# An antibody Fv against an ACB domain-containing protein

The target was an ACB domain-containing protein from Ecdysozoa, possibly a single domain of it.

Target sequence: MGSAVEEAFEKSAADVRNLKSRPTDSELLEVYGLYKQATVGDNNEDAPRFLEFKAKSKWSAWKSYEGISKEEAMQKYTEKVQELVKKYGLT

Starting heavy (HC) and light (LC) chains, each numbered sequentially: VH: EVKLEESGGGLVQPGGSMKLSCVASRFNIRLLAMNWVRQSPEKGLEWVAQIEPKALNYATHYAESVKGRFTISRDDSKSSVYLQMNNLRAEDTGIYYCTGIFFKNWGQGTLVTVSA VL: DIVMTQAAPSVPVTPGESVSISCRSSKSVLGDDGISLLYWFLQRPGQSPQLLIYRASDRDSGVPDRFSGSGSGTAFTLRISRVEAEDVGVYYCMQSFEEKLTFGAGTKLELK

The two are predicted to dock like this:
Amino acid sequence: MGSAVEEAFEKSAADVRNLKSRPTDSELLEVYGLYKQATVGDNNEDAPRFLEFKAKSKWSAWKSYEGISKEEAMQKYTEKVQELVKKYGLT
Amino acid sequence: EVKLEESGGGLVQPGGSMKLSCVASRFNIRLLAMNWVRQSPEKGLEWVAQIEPKALNYATHYAESVKGRFTISRDDSKSSVYLQMNNLRAEDTGIYYCTGIFFKNWGQGTLVTVSA
Amino acid sequence: DIVMTQAAPSVPVTPGESVSISCRSSKSVLGDDGISLLYWFLQRPGQSPQLLIYRASDRDSGVPDRFSGSGSGTAFTLRISRVEAEDVGVYYCMQSFEEKLTFGAGTKLELK
């Protein structure tokens, strides 16, 4: 996987783990949803039975990007992580 | 900073109607289920209603005490949540808070007083 | 509806002491994955509620470690070690096991 888009995506995945401060829950859901869309594609899982708000919210965040190509999701993920790096800083 | 701000409260007679608004600033609520929770001296905190995000078809859930009288709605383009309250009763009096599904961010509340 | 019972309406405490606040549910709030869907909130005078504990025992980010939650199923305890003046307020438990969320009536923590 040597494309510029894929390389930027992989760097962003590493950077998001090294933010100096924890992002908001909404920001984390966006990052999670885009990551799943970029790596797996459309969410074809059944909606979880409600056992915990976090699991349900993560499922919904991923589902919200349905129809976006993996490459487009990688680009959006990279843009979002770059915003978070600017906002929170890296270690 | 995430900030939730409720508005629209005030004095209303029994049987009257009122619409509350909640605006989120500095974040997008589109991925979150959103709640209304109210508080009175007699009952403390009481969950009122929840609306799911678009991925769950904006499904709504209500406390039994308000079902059929209250309607929760949202406008994600305005980062806003609403509570339409009809046929108000004295027991609906309280401070109404807007909060997200994780209950980490709460507004300051808006006071609703139902009194003759 | 699941009824959440906090048997003590108030608990007096001297600063520096440890205290426990109890919450019981009328039905088990234990999910299929073994996690109890129980929350603790603090509301300080004049403030909005603050989340302290979720999933019965997990502290929210930024909550001091002198707050700890325990219990499972139907019986839950919030422990506050080395109580400080800013811990004064009303403590509520809440369940999210069912679609209709319910709170306990609250337990007021008061300085002696």
């Amino acid at each position: 996987m040597g494309s510029a888009v894929e390389e930027a995506f992989e760097k962003s995945a590493a950077d998001v783990r090294n933010l100096k401060s924890r992002p908001t829950d909404s920001e984390l859901l966006e990052v999670y949803g885009l990551y799943k869309q970029a790596t797996v594609g459309d969410n074809n899982e059944d909606a979880p039975r409600f056992l915990e708000f976090k699991a349900k919210s993560k499922w919904s965040a991923w589902k919200s990007y349905e129809g976006i190509s993996k490459e487009e999701a990688m680009q959006k993920y990279t843009e979002k992580v770059q915003e978070l790096v600017k906002k929170y800083g890296l270690t | 900073e995430v900030k939730l701000e409720e508005s629209g409260g005030g004095l209303v007679q029994p049987g009257g109607s009122m619409k509350l608004s909640c605006v989120a600033s500095r974040f997008n609520i589109r991925l979150l289920a959103m709640n209304w929770v109210r508080q009175s001296p007699e009952k403390g905190l009481e969950w009122v209603a929840q609306i799911e995000p678009k991925a769950l078809n904006y499904a709504t859930h209500y406390a039994e005490s308000v079902k059929g009288r209250f309607t929760i709605s949202r406008d994600d383009s305005k980062s806003s949540v609403y509570l339409q309250m009809n046929n108000l009763r004295a027991e609906d009096t309280g401070i109404y808070y807007c909060t997200g599904i994780f209950f980490k961010n709460w507004g300051q509340g808006t006071l609703v007083t139902v009194s003759a | 509806d699941i009824v959440m019972t906090q048997a003590a309406p108030s608990v007096p405490v001297t600063p520096g002491e440890s205290v426990s606040i109890s919450c019981r549910s009328s039905k088990s709030v234990l999910g299929d994955d073994g996690i109890s869907l129980l929350y603790w909130f603090l509301q300080r005078p004049g403030q909005s509620p603050q989340l302290l504990i979720y999933r019965a025992s997990d502290r929210d980010s930024g909550v001091p470690d002198r707050f700890s939650g325990s219990g499972s199923g139907t019986a839950f305890t919030l422990r506050i070690s080395r109580v400080e003046a800013e811990d004064v307020g009303v403590y509520y438990c809440m369940q999210s096991f069912e679609e209709k969320l319910t709170f306990g009536a609250g337990t007021k923590l008061e300085l002696k």

All structures and binding outcomes here were computed, and none was measured in an assay.

## CDR-H2 and the helix around target S60

Step 1, HC L56D, seemed in the prediction to diminish affinity. The leucine had rested against target K56 and W59. Aspartate instead formed a salt bridge with target K56 and a hydrogen bond to target S60, while HC Q50 and H61 picked up target F50. Those gains apparently did not pay for giving up nonpolar packing on the tryptophan and stripping water from a carboxylate. The starting design remained the incumbent, the best so far.

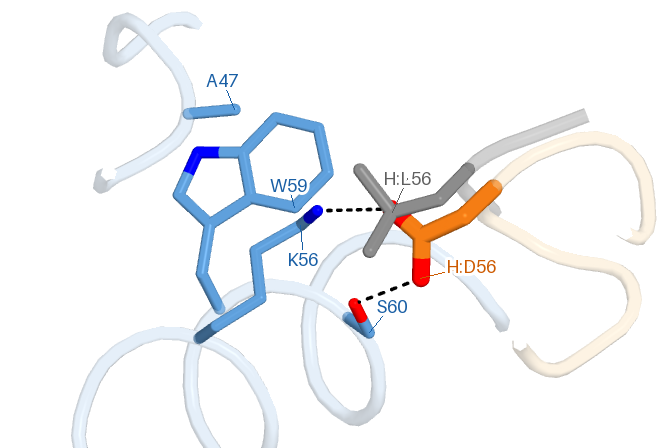
HC L56D near target K56, W59 and S60, with the old side chain gray, the new one orange and target residues blue. Here and below, any dashes link polar atoms that lie close in one sampled model; the text follows the consensus of the predictions, so the two can differ.

In step 2, predicted affinity for the HC A55G variant went up. The alanine methyl had sat against target S60 and K63, whereas glycine only grazed the helix from W59 to S64. HC L56 now reached target S60, although HC F102 lost target S57. Removing the methyl may have let the loop settle closer, or allowed a backbone conformation easier for glycine. The replacement was carried forward.

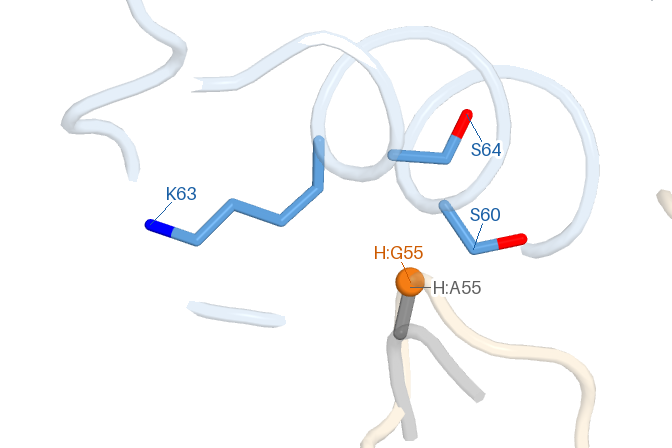
HC A55G beside target S60, K63 and S64.

## The contacts at target D25 and E30

Step 3, HC K104D + LC D32S, was classed by the prediction as strongly affinity-reducing. HC K104 had made a salt bridge with target D25, and the replacement put one carboxylate beside another. LC D32 had lain against target F50, while serine only brushed target L51. Charge repulsion was the likelier culprit, though neither replacement was tested alone, and both were dropped.

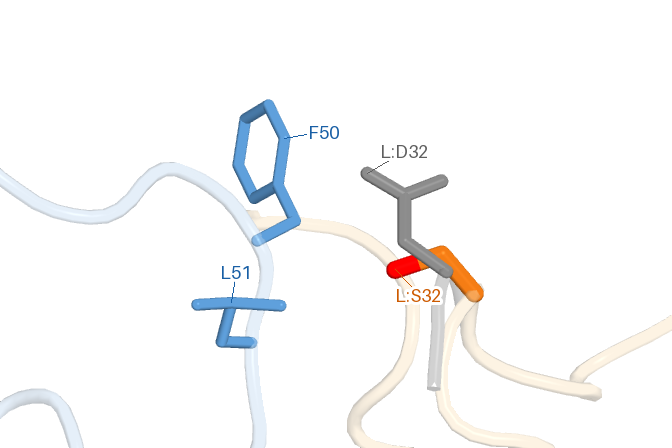
LC D32S with target F50 and L51.

In step 4, modelled engagement of the target by the HC R30Y + LC D32T variant persisted about unchanged. HC R30 had formed a salt bridge with target E30 and a hydrogen bond to target Y65. Tyrosine hydrogen-bonded to both and also leaned on E30, plausibly making up for the lost charge. LC T32 gave up target F50 for glancing contact with target R49 and L51, which suggested that LC D32 was dispensable. The incumbent stayed.

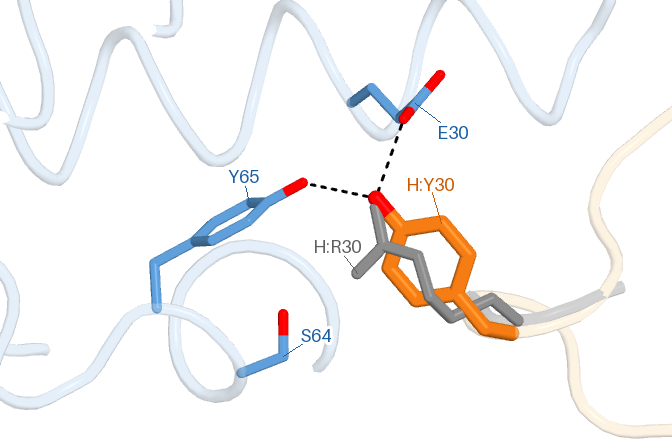
HC R30Y next to target E30, S64 and Y65.

Step 5, HC L31Q + LC F97Y, gave a binder predicted to be tighter than the incumbent. Glutamine kept the leucine's packing on target L29, E30 and A61, and added hydrogen bonds to target S64 and Y65. An amide on a flexible stem suits such a site, part nonpolar and part lined with hydroxyls. HC N28 gained a hydrogen bond to target S26, and HC L32 came to rest on that serine. HC R30, however, lost its bond to target Y65 and approached the like charge of target K80.

LC position 97 went from no stable contact to a slight touch on target F50. The contacts therefore pointed to the glutamine, without isolating it, and both replacements were kept.

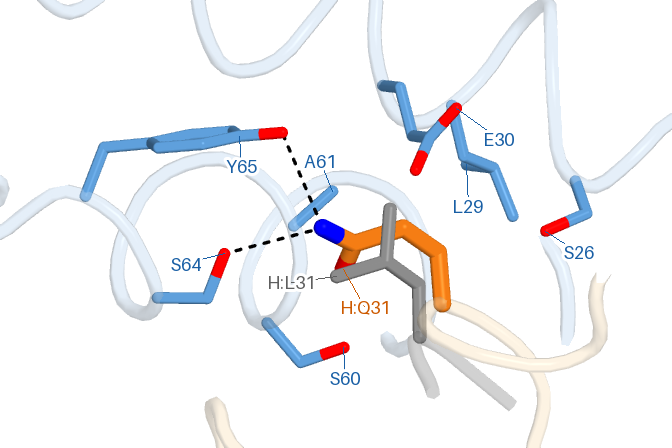
HC L31Q among target L29, E30, A61, S64 and Y65.

## The CDR3 loops and CDR-H2

With LC E98D, in step 6, the computed affinity stayed about where it was. Neither acid made a lasting contact with the target, so shortening the side chain while preserving its charge presumably mattered little. It was not adopted here.

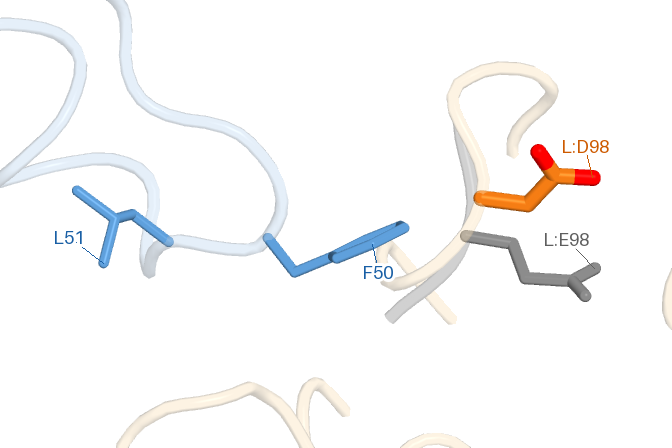
LC E98D with target F50 and L51.

Step 7, HC G55A + HC I101M, seemed in the model to diminish affinity sharply. In the incumbent, HC G55 skimmed the target helix and HC I101 lay against target F53. The variant could not be placed reliably, so its contacts were unknown. Restoring the methyl undid the favorable replacement of step 2, and the longer, more flexible methionine may have added to the cost. Both were discarded.

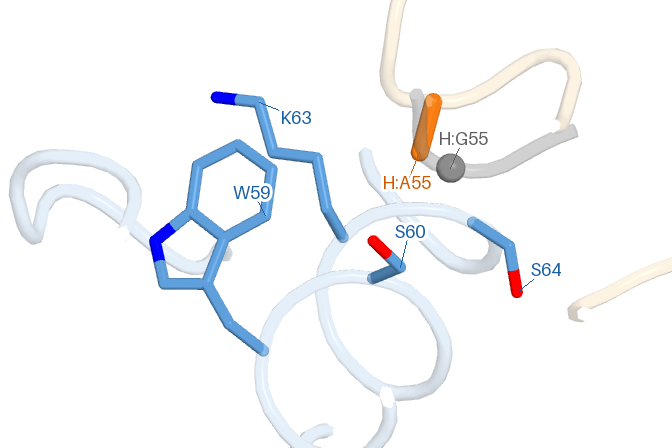
HC G55A alongside target W59, S60, K63 and S64.

In step 8, predicted affinity for the HC I101V variant stayed about the same. Valine met target F53 as isoleucine had. Both are hydrophobic and beta-branched, and isoleucine's extra carbon appeared unnecessary. The incumbent was retained.

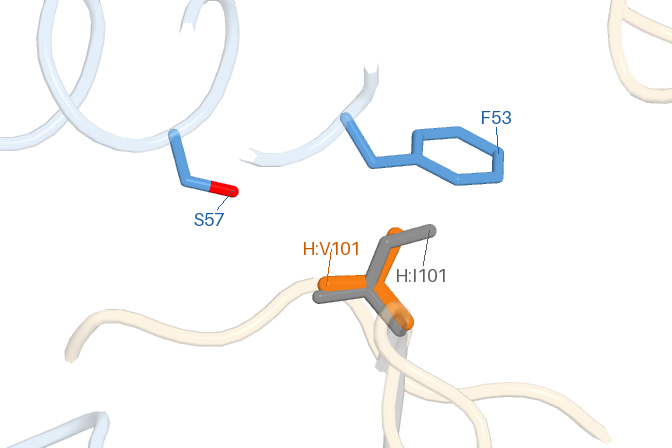
HC I101V near target F53 and S57.

## CDR-H1 and the neighboring CDR-H2 loop

Step 9, HC N28I + I29L + Q31T + L32G, was computed to be strongly affinity-reducing. HC N28 had hydrogen-bonded to target S26, which HC L32 packed against and HC I29 touched lightly. HC Q31 had reached target S64 and Y65. No trustworthy complex emerged for the variant. Losing both amides and the leucine side chain could have dismantled the loop's hold, but the blame could not be apportioned, and nothing was kept.

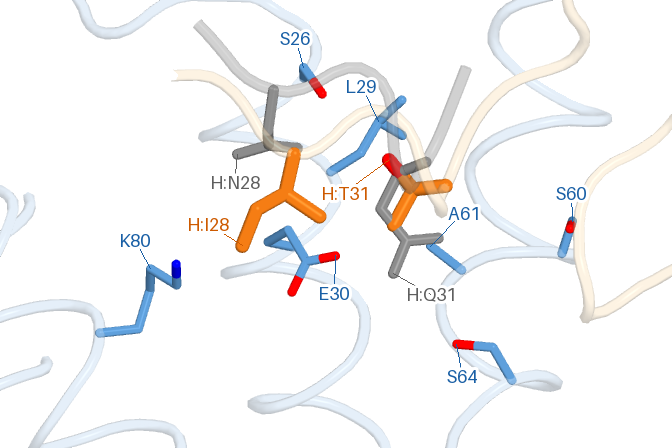
HC Q31T and N28I with target S26, L29, E30, A61 and S64.

In step 10, predicted engagement by the HC G55Y variant waned greatly, and it was rejected. Glycine had only just touched target W59, S60, K63 and S64, and with tyrosine the binding mode became uncertain. Since even alanine had fared worse than glycine, there was probably no room for a ring. A sparse contact need not mean a cavity waiting to be filled.

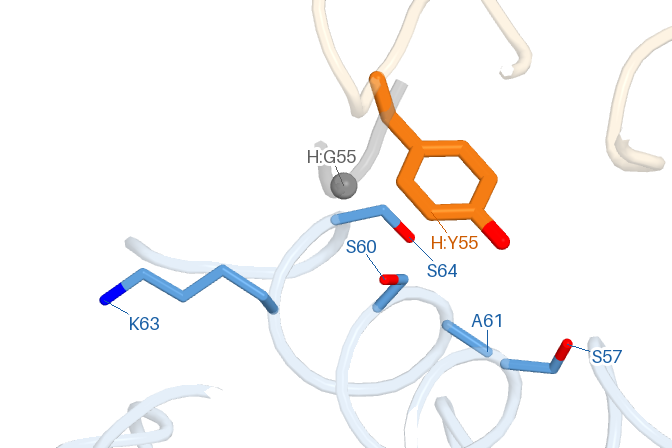
HC G55Y by target S60, A61, K63 and S64.

Step 11, HC Q31L + G55A, gave a binder predicted to be far looser than the incumbent. Leucine still packed against target L29, E30 and A61 but could not hydrogen-bond to S64 or Y65, and alanine again pressed on target S60 and K63. HC N28 lost a hydrogen bond to target S26, and HC R30 its salt bridge with target E30. Added packing of HC K104 on target D25 and the departure of HC R30 from target K80 evidently did not compensate.

This variant was the starting design plus LC F97Y, so that tyrosine could not sustain the earlier gains alone. HC Q31 and G55 stayed.

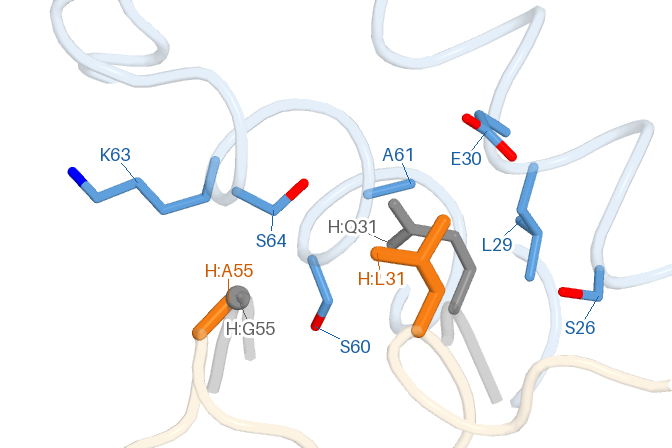
HC Q31L and G55A with target L29, E30, S60, A61, K63 and S64.

With HC R26K, in step 12, the expected affinity held roughly level. Arginine had made a backbone hydrogen bond to target K87, which lysine scarcely reached. The charge was conserved, and this peripheral bond seemed to be worth little. The incumbent stood.

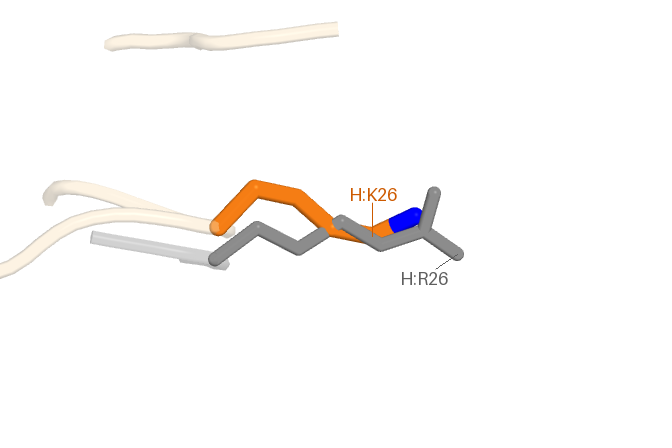
HC R26K, with no target residue near enough to be drawn.

## The loops around target F50 to K56

Step 13, HC L56E + HC I101F + HC F103V + LC R55H, seemed by the calculation to diminish affinity severely. HC L56 had covered target K56, W59 and S60, HC I101 and F103 had both met target F53, and LC R55 had paired with target E52. The variant had no dependable placement and was dropped. An acid at HC 56 had already fared poorly, but reshaping the contacts with F53 or weakening the salt bridge could equally have contributed.

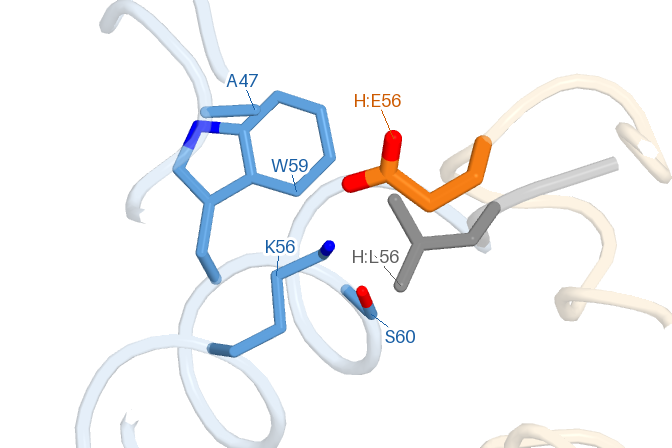
HC L56E near target K56, W59 and S60.

In step 14, predicted affinity for the HC I101V + LC L37Y + LC E98D + LC K100P variant went up. HC V101 stayed on target F53. LC L37 had packed against target L51 and E52, but tyrosine found no steady partner. LC D98 now brushed target L51, and LC position 100 had no stable contact before or after.

Elsewhere, HC W47 and Q50 closed on target F50, and HC Q50 hydrogen-bonded to target K56. Contacts were lost between HC Q31 and target Y65, HC K54 and target S64, and LC Y39 and target F53. The valine and aspartate had each been neutral alone, which left the tyrosine, the proline or the combination as the likely source. Proline may have reshaped CDR-L3, though the contacts did not settle this. All four replacements were carried forward.

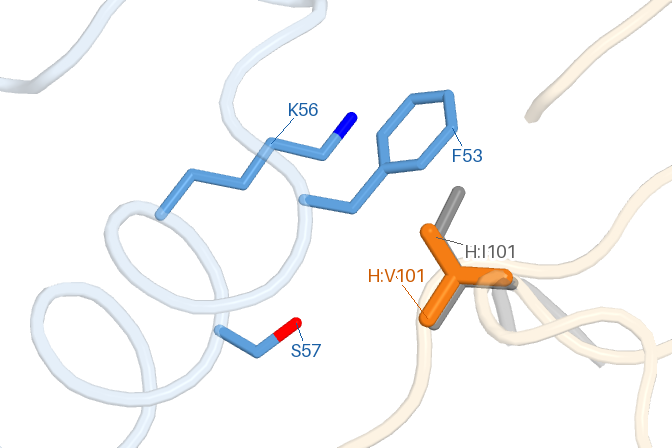
HC I101V with target F53, K56 and S57.

Step 15, HC G55D + F102W, was classed as strongly affinity-reducing in the model. HC G55 had lain lightly along the target helix, and HC F102 had fitted against target D25, F53 and K54. The variant's position on the target was unresolved. Added bulk at either site could have caused crowding, and the pair was not kept.

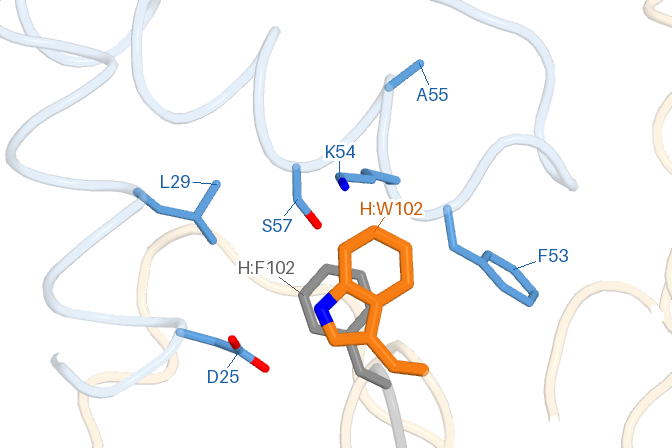
HC F102W among target D25, L29, F53, K54 and S57.

## The resulting complex

The best design came from step 14 and carried HC L31Q + A55G + I101V and LC L37Y + F97Y + E98D + K100P. It had a confidently modelled interface and was predicted to bind far better than the start.

Final sequences: VH: EVKLEESGGGLVQPGGSMKLSCVASRFNIRQLAMNWVRQSPEKGLEWVAQIEPKGLNYATHYAESVKGRFTISRDDSKSSVYLQMNNLRAEDTGIYYCTGVFFKNWGQGTLVTVSA VL: DIVMTQAAPSVPVTPGESVSISCRSSKSVLGDDGISYLYWFLQRPGQSPQLLIYRASDRDSGVPDRFSGSGSGTAFTLRISRVEAEDVGVYYCMQSYDEPLTFGAGTKLELK

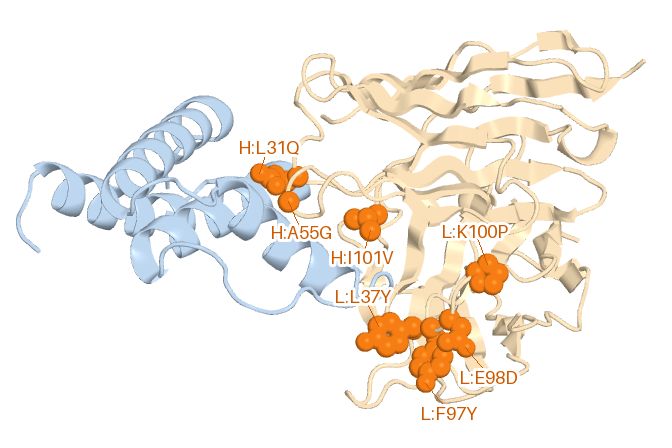
The whole final complex, with the target pale blue, the binder pale orange and side chains differing from the start as orange spheres.

## What this target wants

The predictions favored a binder that enclosed the target's exposed aromatic rings. Target F53 was met by HC V101, F102 and F103 and by LC S96 and L101, with valine or isoleucine serving equally at HC 101. Target F50 was met by HC W47, Q50 and H61 and by LC E99.

Along the target helix from K56 to S64, they favored glycine at HC 55, leucine at HC 56 against W59, and glutamine at HC 31 to combine packing with a hydrogen bond to S64. Around these, the best model paired HC E52 with target K56, HC K104 with target D25 and HC R30 with target E30, though tyrosine appeared tolerable at HC 30. HC N28 and L32 held target S26.

The predictions argued against the side chains tried in place of glycine at HC 55, and against an acid at HC 56. On weaker evidence from combined replacements, they also disfavored an acid facing target D25, extensive changes to CDR-H1 and bulkier residues at HC 101 or 102.